The target is a single-stranded DNA-binding protein from the Chryseobacterium group.

Target sequence: MSLRNKVTLIGHTGKEVEIFNYENGNKQATVSIATNDYYTKANGEKVEETQWHNLVAYGKTAEVMEKYMPKGKEIAIEGKLTYRSYDDKDGVKRMITEIRVEELVLLGSK

Starting nanobody, numbered sequentially along the chain: QVQLVESGGGLVQPGRSLRLSCAASGYDSSEFMMAWYRQAPGKQRELVASINDEDNKYYADSVKGRFTISRDNGKNTVYLQMNSLKPEDTAVYYCNVRLLDYWGQGTQVTVSS

Co-folded model of the target and the binder:
Amino acid sequence: MSLRNKVTLIGHTGKEVEIFNYENGNKQATVSIATNDYYTKANGEKVEETQWHNLVAYGKTAEVMEKYMPKGKEIAIEGKLTYRSYDDKDGVKRMITEIRVEELVLLGSK
Amino acid sequence: QVQLVESGGGLVQPGRSLRLSCAASGYDSSEFMMAWYRQAPGKQRELVASINDEDNKYYADSVKGRFTISRDNGKNTVYLQMNSLKPEDTAVYYCNVRLLDYWGQGTQVTVSS
């Protein structure tokens, strides 16, 4: 694993995994996961912060995602950050941040 | 802004070939899944072929072996080579960048004697 670009997240899927099947048995999977963080501000206010992360996987990792990852499934992943951009309808450049999953661990009972 | 412009449609006899082009602007199409859909009169739009950012390719069963999707990243353009055309292939063909949900205006393909 390269330390140059490494991400580790534990979270829950937000919806069913989307699967794309290609020639020669090639498979791609996409899903978002939620991570929750809890902290207290300097003024004593308690905050729950939910962040969404876009995951993409290929090959055998995508096969596992298709078979074992229903909506709400808790998982741990390791992968790398990727970015791509486009110009939206208003001409503003938008960035899409995705994590290419390299390792996946199914957690929890559900 | 994202724009997709299809071209290359026309009227051809069965058994002939056409090559459709989808010129993209406002993004780098090599980084996204690009797809061709078609819609015949009175029918739902259906996926014909797609190519993802790793150049994996998908074809609907009805066109497998006859159609080839490809891209030229230097021209930011995606192609659909349509060989051995049949009357059943008659439709408006649309180019799409899946994740961004942008569509071209379509190009008509008519296969008739």
């Amino acid at each position: 694993m390269s330390l140059r670009n490494k991400v580790t997240l534990i979270g829950h899927t937000g919806k069913e995994v989307e699967i794309f099947n290609y020639e020669n048995g090639n498979k791609q999977a996409t899903v978002s996961i939620a991570t929750n963080d809890y902290y207290t501000k300097a003024n004593g206010e308690k905050v729950e912060e939910t962040q969404w992360h876009n995951l993409v996987a290929y090959g055998k990792t995508a096969e596992v995602m298709e078979k074992y990852m229903p909506k709400g499934k808790e998982i741990a992943i390791e992968g790398k950050l990727t970015y791509r951009s486009y110009d939206d309808k208003d001409g503003v450049k938008r960035m899409i941040t995705e994590i290419r999953v390299e390792e996946l661990v199914l957690l929890g009972s559900k | 802004q994202v724009q997709l412009v299809e071209s290359g449609g026309g009227l051809v006899q069965p058994g002939r070939s056409l090559r459709l082009s989808c010129a993209a602007s406002g993004y780098d199409s090599s980084e996204f899944m690009m797809a061709w859909y078609r819609q015949a009169p009175g029918k739902q739009r259906e996926l014909v072929a797609s190519i993802n950012d790793e150049d994996n390719k998908y074809y609907a069963d009805s066109v497998k072996g006859r159609f080839t999707i490809s891209r030229d990243n230097g021209k930011n353009t995606v192609y659909l080579q349509m060989n051995s055309l049949k009357p059943e292939d008659t439709a408006v063909y649309y180019c799409n960048v899946r994740l961004l949900d942008y569509w071209g205006q379509g190009t008509q393909v008519t296969v008739s004697s």

All structures and binding outcomes here are computed predictions, with no affinity measurements behind them.

## Step 1: F32->Y and N56->D

The F32->Y, N56->D variant is predicted to bind more tightly than the starting design. In CDR1, F32 packs against target R84 and I96; tyrosine keeps R84 and trades I96 for a hydrogen bond to the target's S85 backbone. In CDR2, D56 stays against target Y22 and exchanges packing on N26 for a hydrogen bond to N24. Either new bond may contribute, and both mutations are carried forward.

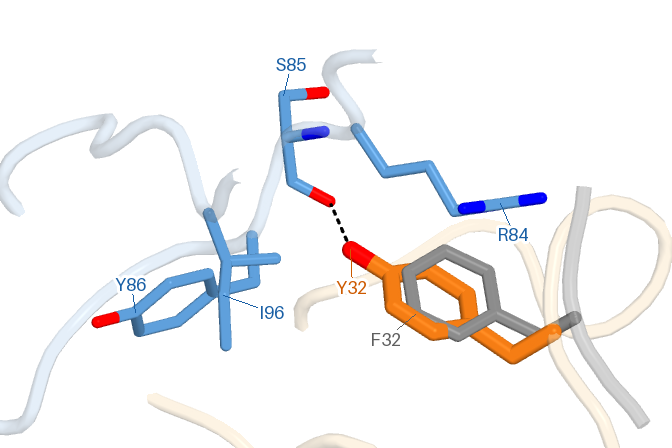
F32->Y, with the old side chain gray, the new one orange, and target R84, S85, Y86 and I96 blue. Dashes in these pictures mark polar contacts in a single prediction; the text follows the consensus of the predictions, so the two can differ.

## Step 2: N52->T and D56->Y

For N52->T with D56->Y, the prediction is a large loss of affinity. In CDR2, N52 hydrogen-bonds to target Y22 and Q28, and D56 to target N24. Shorter threonine and bulky tyrosine may both disrupt this polar network, but the variant has no reliable pose to show how.

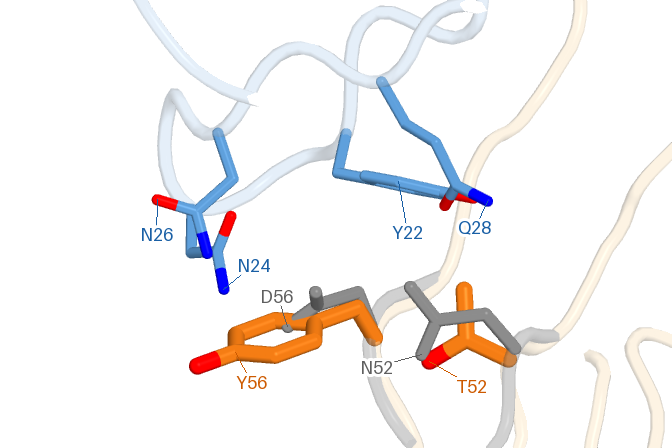
N52->T and D56->Y overlaid on the earlier pose, near target Y22, N24, N26 and Q28.

## Step 3: Y58->K

Y58->K falls far short of the best design so far in predicted affinity. The binder's CDR2 tyrosine packs against target Y22, and the lysine variant cannot be placed with confidence. A long, charged side chain may be poorly tolerated beside this ring.

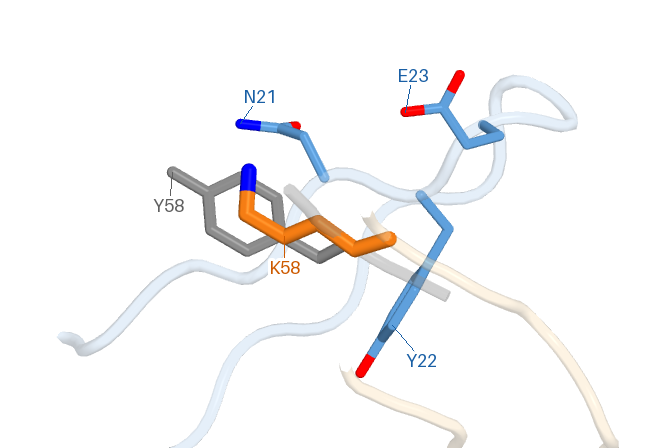
Y58->K beside target N21, Y22 and E23.

## Step 4: D53->T and D56->L

With D53->T and D56->L in place, the modelled binder engages the target much less well. The mutations remove the CDR2 carboxylates that form a salt bridge with target R84 and a hydrogen bond with target N24. No dependable pose emerges, and either loss could be responsible.

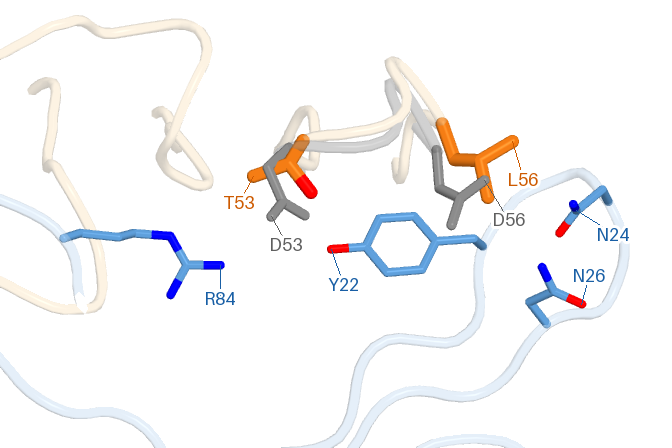
D53->T and D56->L near target Y22, N24, N26 and R84.

## Step 5: G26->W and Y59->F

Together, G26->W and Y59->F severely hinder predicted binding. G26 in CDR1 forms a backbone hydrogen bond with target D87, while Y59 in CDR2 packs against target E23. Replacing glycine with tryptophan is more drastic than removing a hydroxyl, but the variant's position is uncertain and the effects cannot be separated.

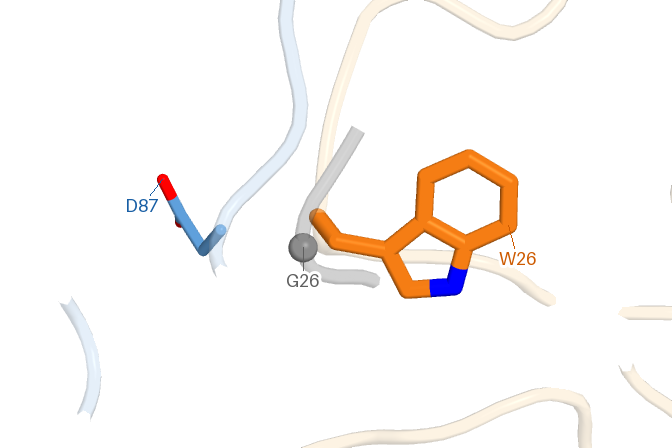
G26->W overlaid on the earlier pose, beside target D87.

## Step 6: Y58->G

Y58->G raises the computed affinity and is carried forward. Glycine gives up packing on target Y22 and only grazes N21, Y22 and E23. Binder N52 loses its hydrogen bond to Y22, but binder M33 gains packing on target Q28, and framework Y37 a hydrogen bond to target E18. Removing the side chain may let the binder settle differently, a freedom that lysine would not offer.

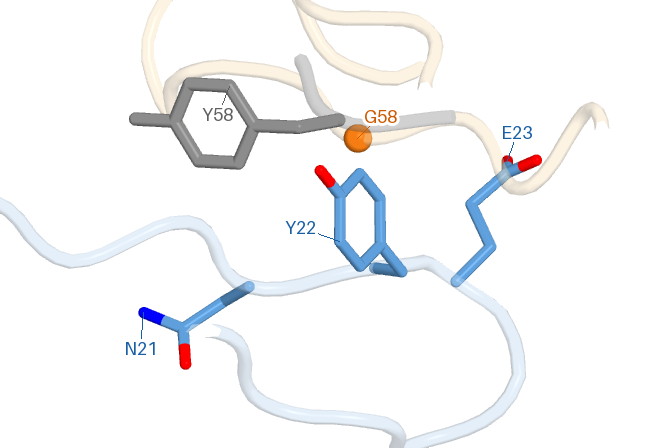
Y58->G beside target N21, Y22 and E23.

## Step 7: G26->A and K57->E

The G26->A, K57->E variant is expected to bind far less tightly than the best design so far. The original residues make backbone hydrogen bonds with target D87 and E23, respectively. Alanine may restrict the CDR1 backbone and glutamate may repel E23, although no trustworthy pose is available to check either idea.

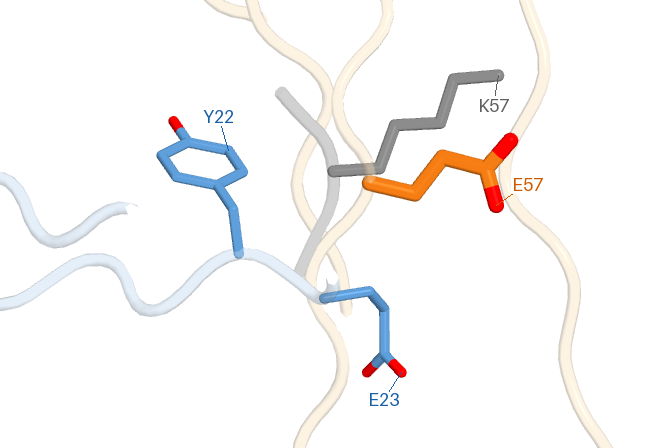
K57->E beside target Y22 and E23.

## Step 8: Y32->R and Y59->L

The predicted outcome of Y32->R with Y59->L is a steep drop in affinity. The mutations remove aromatic rings that rest against target R84 and E23, and the binding geometry becomes uncertain. Arginine could repel R84, but the contribution of leucine is unresolved.

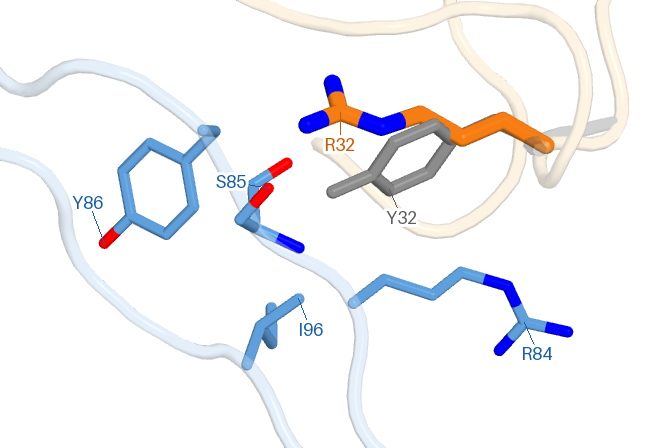
Y32->R overlaid on the earlier pose, near target R84, S85, Y86 and I96.

## Step 9: K57->L

K57->L roughly matches the best design so far in predicted affinity and is not adopted. Leucine preserves the backbone hydrogen bond to target E23, suggesting that this CDR2 contact does not need a positive charge.

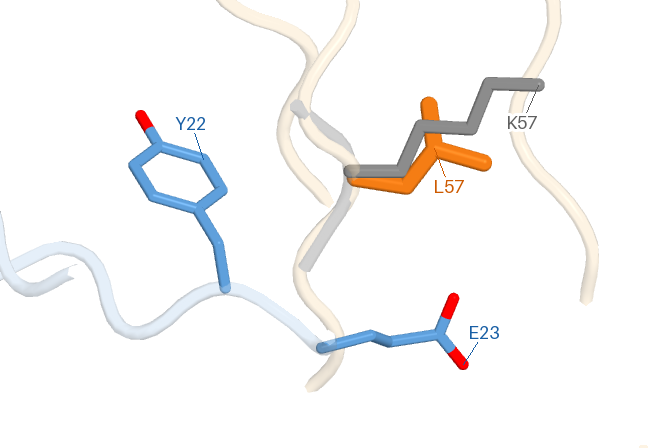
K57->L beside target Y22 and E23.

## Step 10: M33->L and R98->P

With M33->L and R98->P, the target is predicted to be engaged better, and both mutations are kept. L33 in CDR1 retains packing on target F20 but loses Q28. P98 in CDR3 also stays against F20, giving up arginine's salt bridge to target E18. These losses do not explain the gain; compact nonpolar side chains may suit F20, or proline may stiffen the loop.

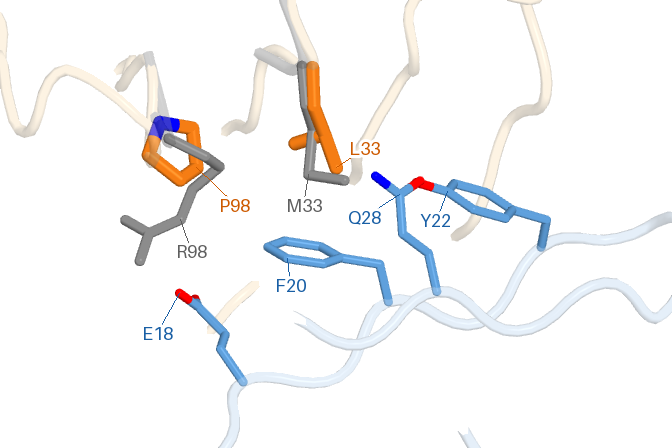
M33->L and R98->P near target E18, F20, Y22 and Q28.

## Step 11: G26->Y and N52->Y

G26->Y with N52->Y strongly impairs modelled binding. G26 meets the backbone of target D87, while N52 packs against target Y22 and hydrogen-bonds to Q28. The variant finds no convincing pose, perhaps because one or both sites lack room for a ring.

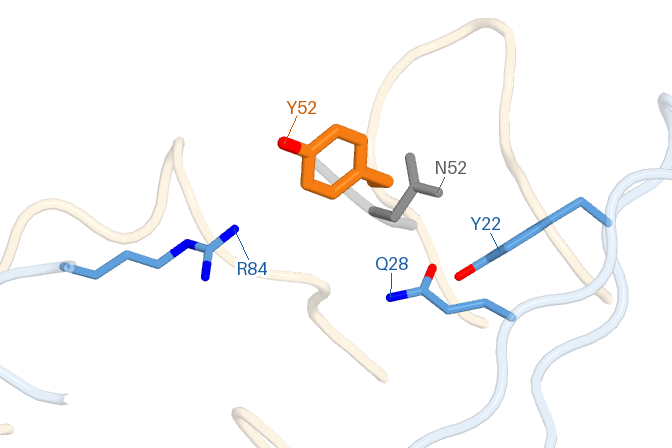
N52->Y overlaid on the earlier pose, near target Y22, Q28 and R84.

## Step 12: K57->D

K57->D sharply lowers the predicted affinity. The backbone hydrogen bond to target E23 disappears, and aspartate makes no stable contact with the target. Since leucine is tolerated and the glutamate-containing variant also fares poorly, repulsion from E23 is a plausible cause.

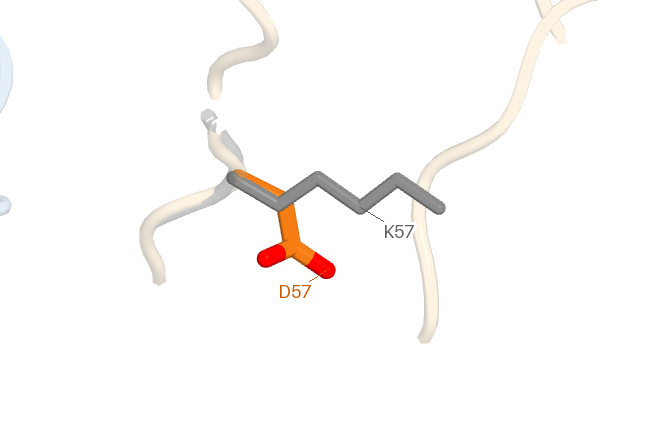
K57->D with the old binder overlaid on the new pose, where no target residue is close enough to draw.

## Step 13: L99->G

The L99->G variant is predicted to bind much more weakly. In CDR3, L99 packs against target N54, I96 and E98, whereas glycine only brushes N54. Binder Y37 gains packing on target E18, but binder L100 loses target Y86 and binder N52 loses its bond to target Q28. The leucine appears to anchor the wider interface.

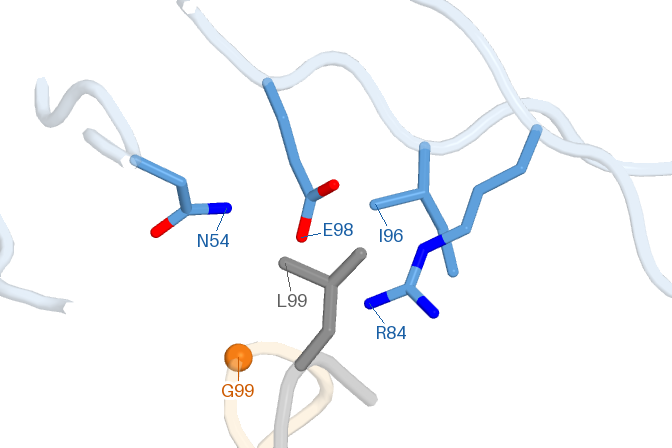
L99->G near target N54, R84, I96 and E98.

## Step 14: K57->S and L100->R

K57->S with L100->R brings a large computed loss of affinity. S57 keeps the backbone bond to target E23, and the new CDR3 arginine still packs against target Y86 and I96. However, binder L99 shifts from target I96 and E98 to T30, and binder V2 loses its backbone bond to target D87. A new salt bridge from binder D101 to target K15 does not compensate. Charge on this hydrophobic patch may displace the loop, though serine could also contribute.

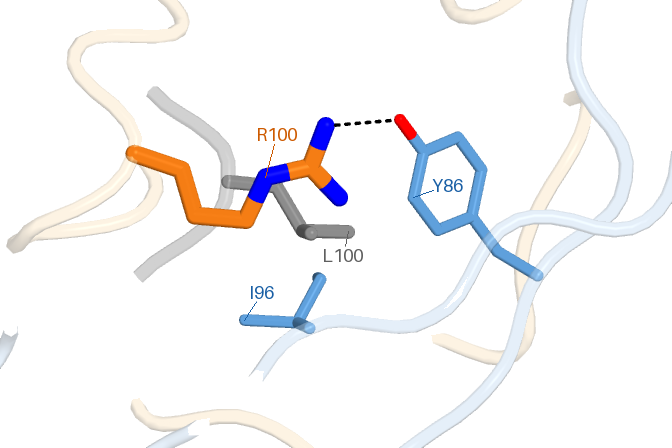
L100->R beside target Y86 and I96.

## Step 15: G26->I and S50->N

G26->I with S50->N underperforms the best design so far in predicted binding. N50 in CDR2 keeps serine's packing on target F20 and adds a hydrogen bond to the N21 backbone. I26, however, loses the backbone bond to target D87, as does binder V2. Binder Q1 also leaves target K89, and binder N52 loses its bond to target Q28. Isoleucine may push the binder's N-terminus away, but its effect is not isolated.

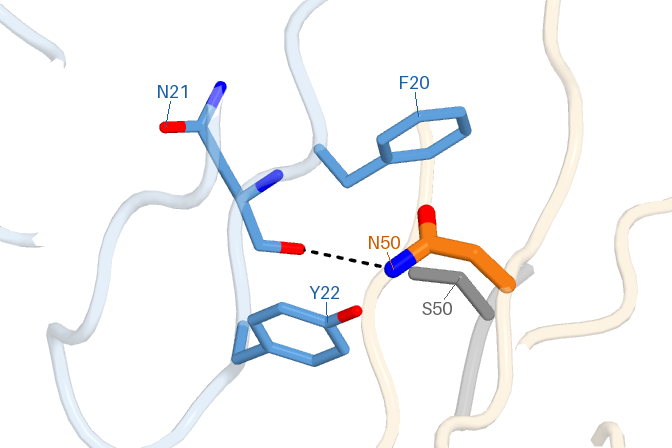
S50->N near target F20, N21 and Y22.

## Step 16: Y32->D and L33->V

With Y32->D and L33->V, modelled engagement of the target is far poorer. V33 still contacts target F20. D32 forms a salt bridge with target R84, but loses the S85 backbone bond and lies near the like-charged target E98. Binder D53 loses its own bridge to R84, and binder N52 its bond to target Q28. The new salt bridge may therefore merely replace an existing one while adding repulsion.

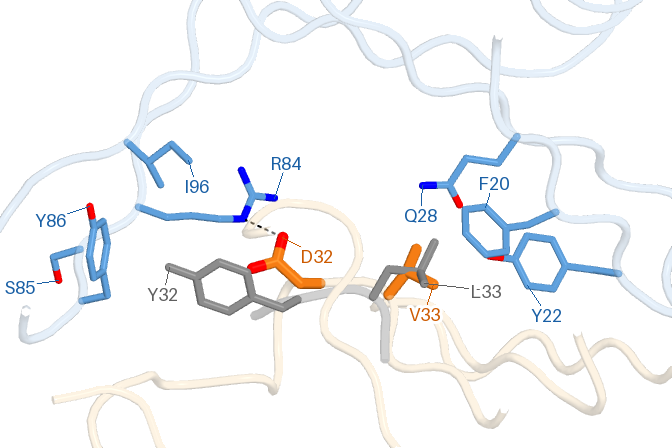
Y32->D and L33->V near target F20, R84, S85 and I96.

## Step 17: L99->S

L99->S greatly hinders predicted binding. Leucine's packing on target N54, I96 and E98 gives way to marginal contact with R84, I96 and E98, and binder S50 loses target F20. Like glycine, serine seems too small to fill this site.

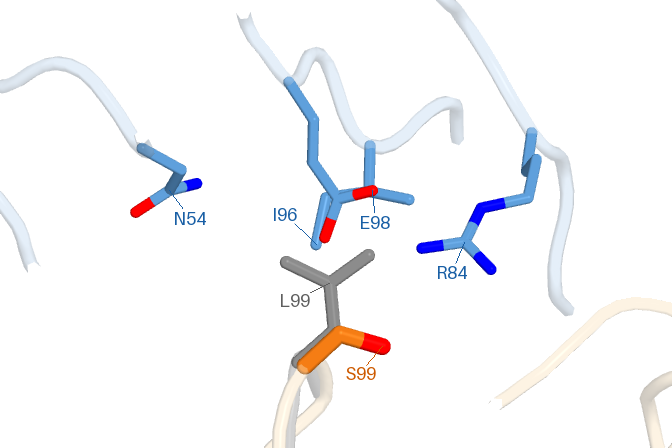
L99->S near target N54, R84, I96 and E98.

## Step 18: Y32->L and L99->F

Y32->L with L99->F substantially reduces the expected affinity. L32 packs against target R84 but cannot hydrogen-bond to S85. F99 keeps target N54 and E98, leaves I96, and reaches T30, V31, L55 and V56. Binder P98 and Y37 gain contacts, but binder V2, E31 and N52 lose hydrogen bonds to target D87, R84 and Q28, respectively. The larger ring may shift the binder, although the loss of tyrosine could matter too.

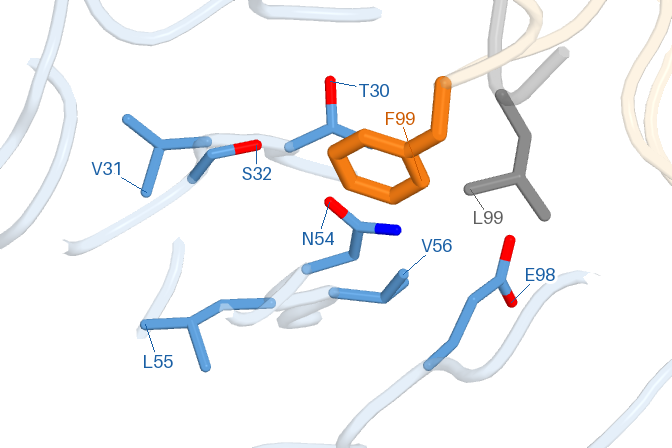
L99->F near target T30, V31, N54, L55, V56 and E98.

## Step 19: Y32->R and L100->Y

The Y32->R, L100->Y variant is predicted to bind far less tightly than the best design so far, and its pose is unresolved. Arginine again introduces positive charge where Y32 meets target R84, while tyrosine may crowd the site L100 occupies against target Y86 and I96. Neither mutation is tested alone.

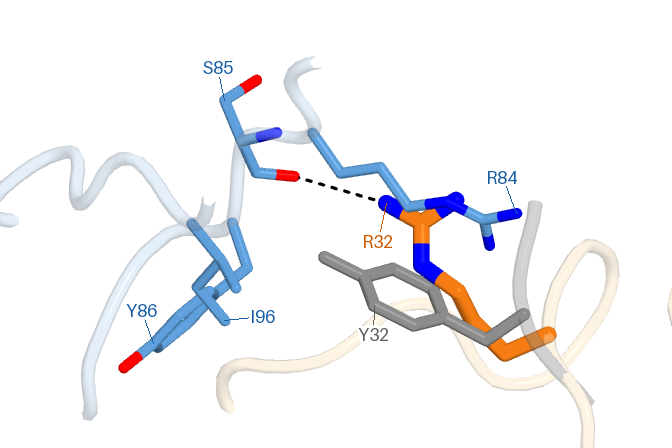
Y32->R near target R84, S85, Y86 and I96.

## The final design and the target's preferences

The best design overall comes from step 10 and carries F32->Y, M33->L, N56->D, Y58->G and R98->P. It is predicted to bind far better than the starting nanobody, with a confidently modelled interface.

Final sequence: QVQLVESGGGLVQPGRSLRLSCAASGYDSSEYLMAWYRQAPGKQRELVASINDEDDKGYADSVKGRFTISRDNGKNTVYLQMNSLKPEDTAVYYCNVPLLDYWGQGTQVTVSS

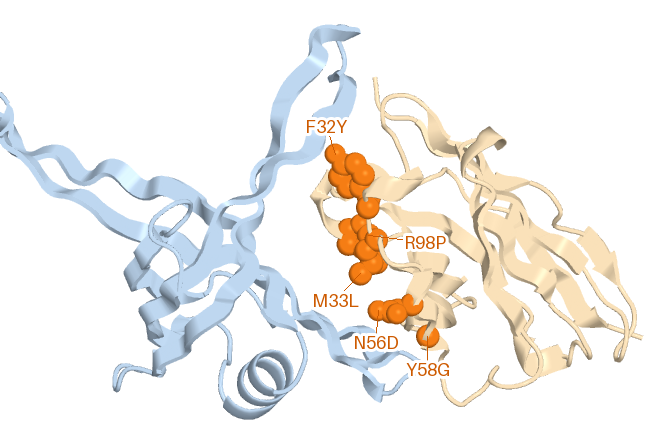
The final complex, with the target pale blue, the binder pale orange, and side chains that differ from the start as orange spheres.

Along target R84 to K89 and nearby I96, the predictions favor leucines at binder positions 99 and 100, tyrosine at 32, and an aspartate at 53 to pair with R84. They also favor glycine at 26, which joins binder V2 in backbone bonding to target D87.

Along target E18 to Q28, they favor compact nonpolar residues at binder positions 33 and 98 against F20, polar N52 and D56 to reach Q28 and N24, tyrosine at 59 against E23, and glycine at 58. Position 57 binds through its backbone and accepts lysine or leucine.

The clearest changes to avoid, each predicted to be costly on its own, are shrinking binder L99 or placing aspartate at 57 or lysine at 58. Side chains at 26, charge at 32 and replacements for L100 also appear unfavorable, though that evidence comes only from paired mutations.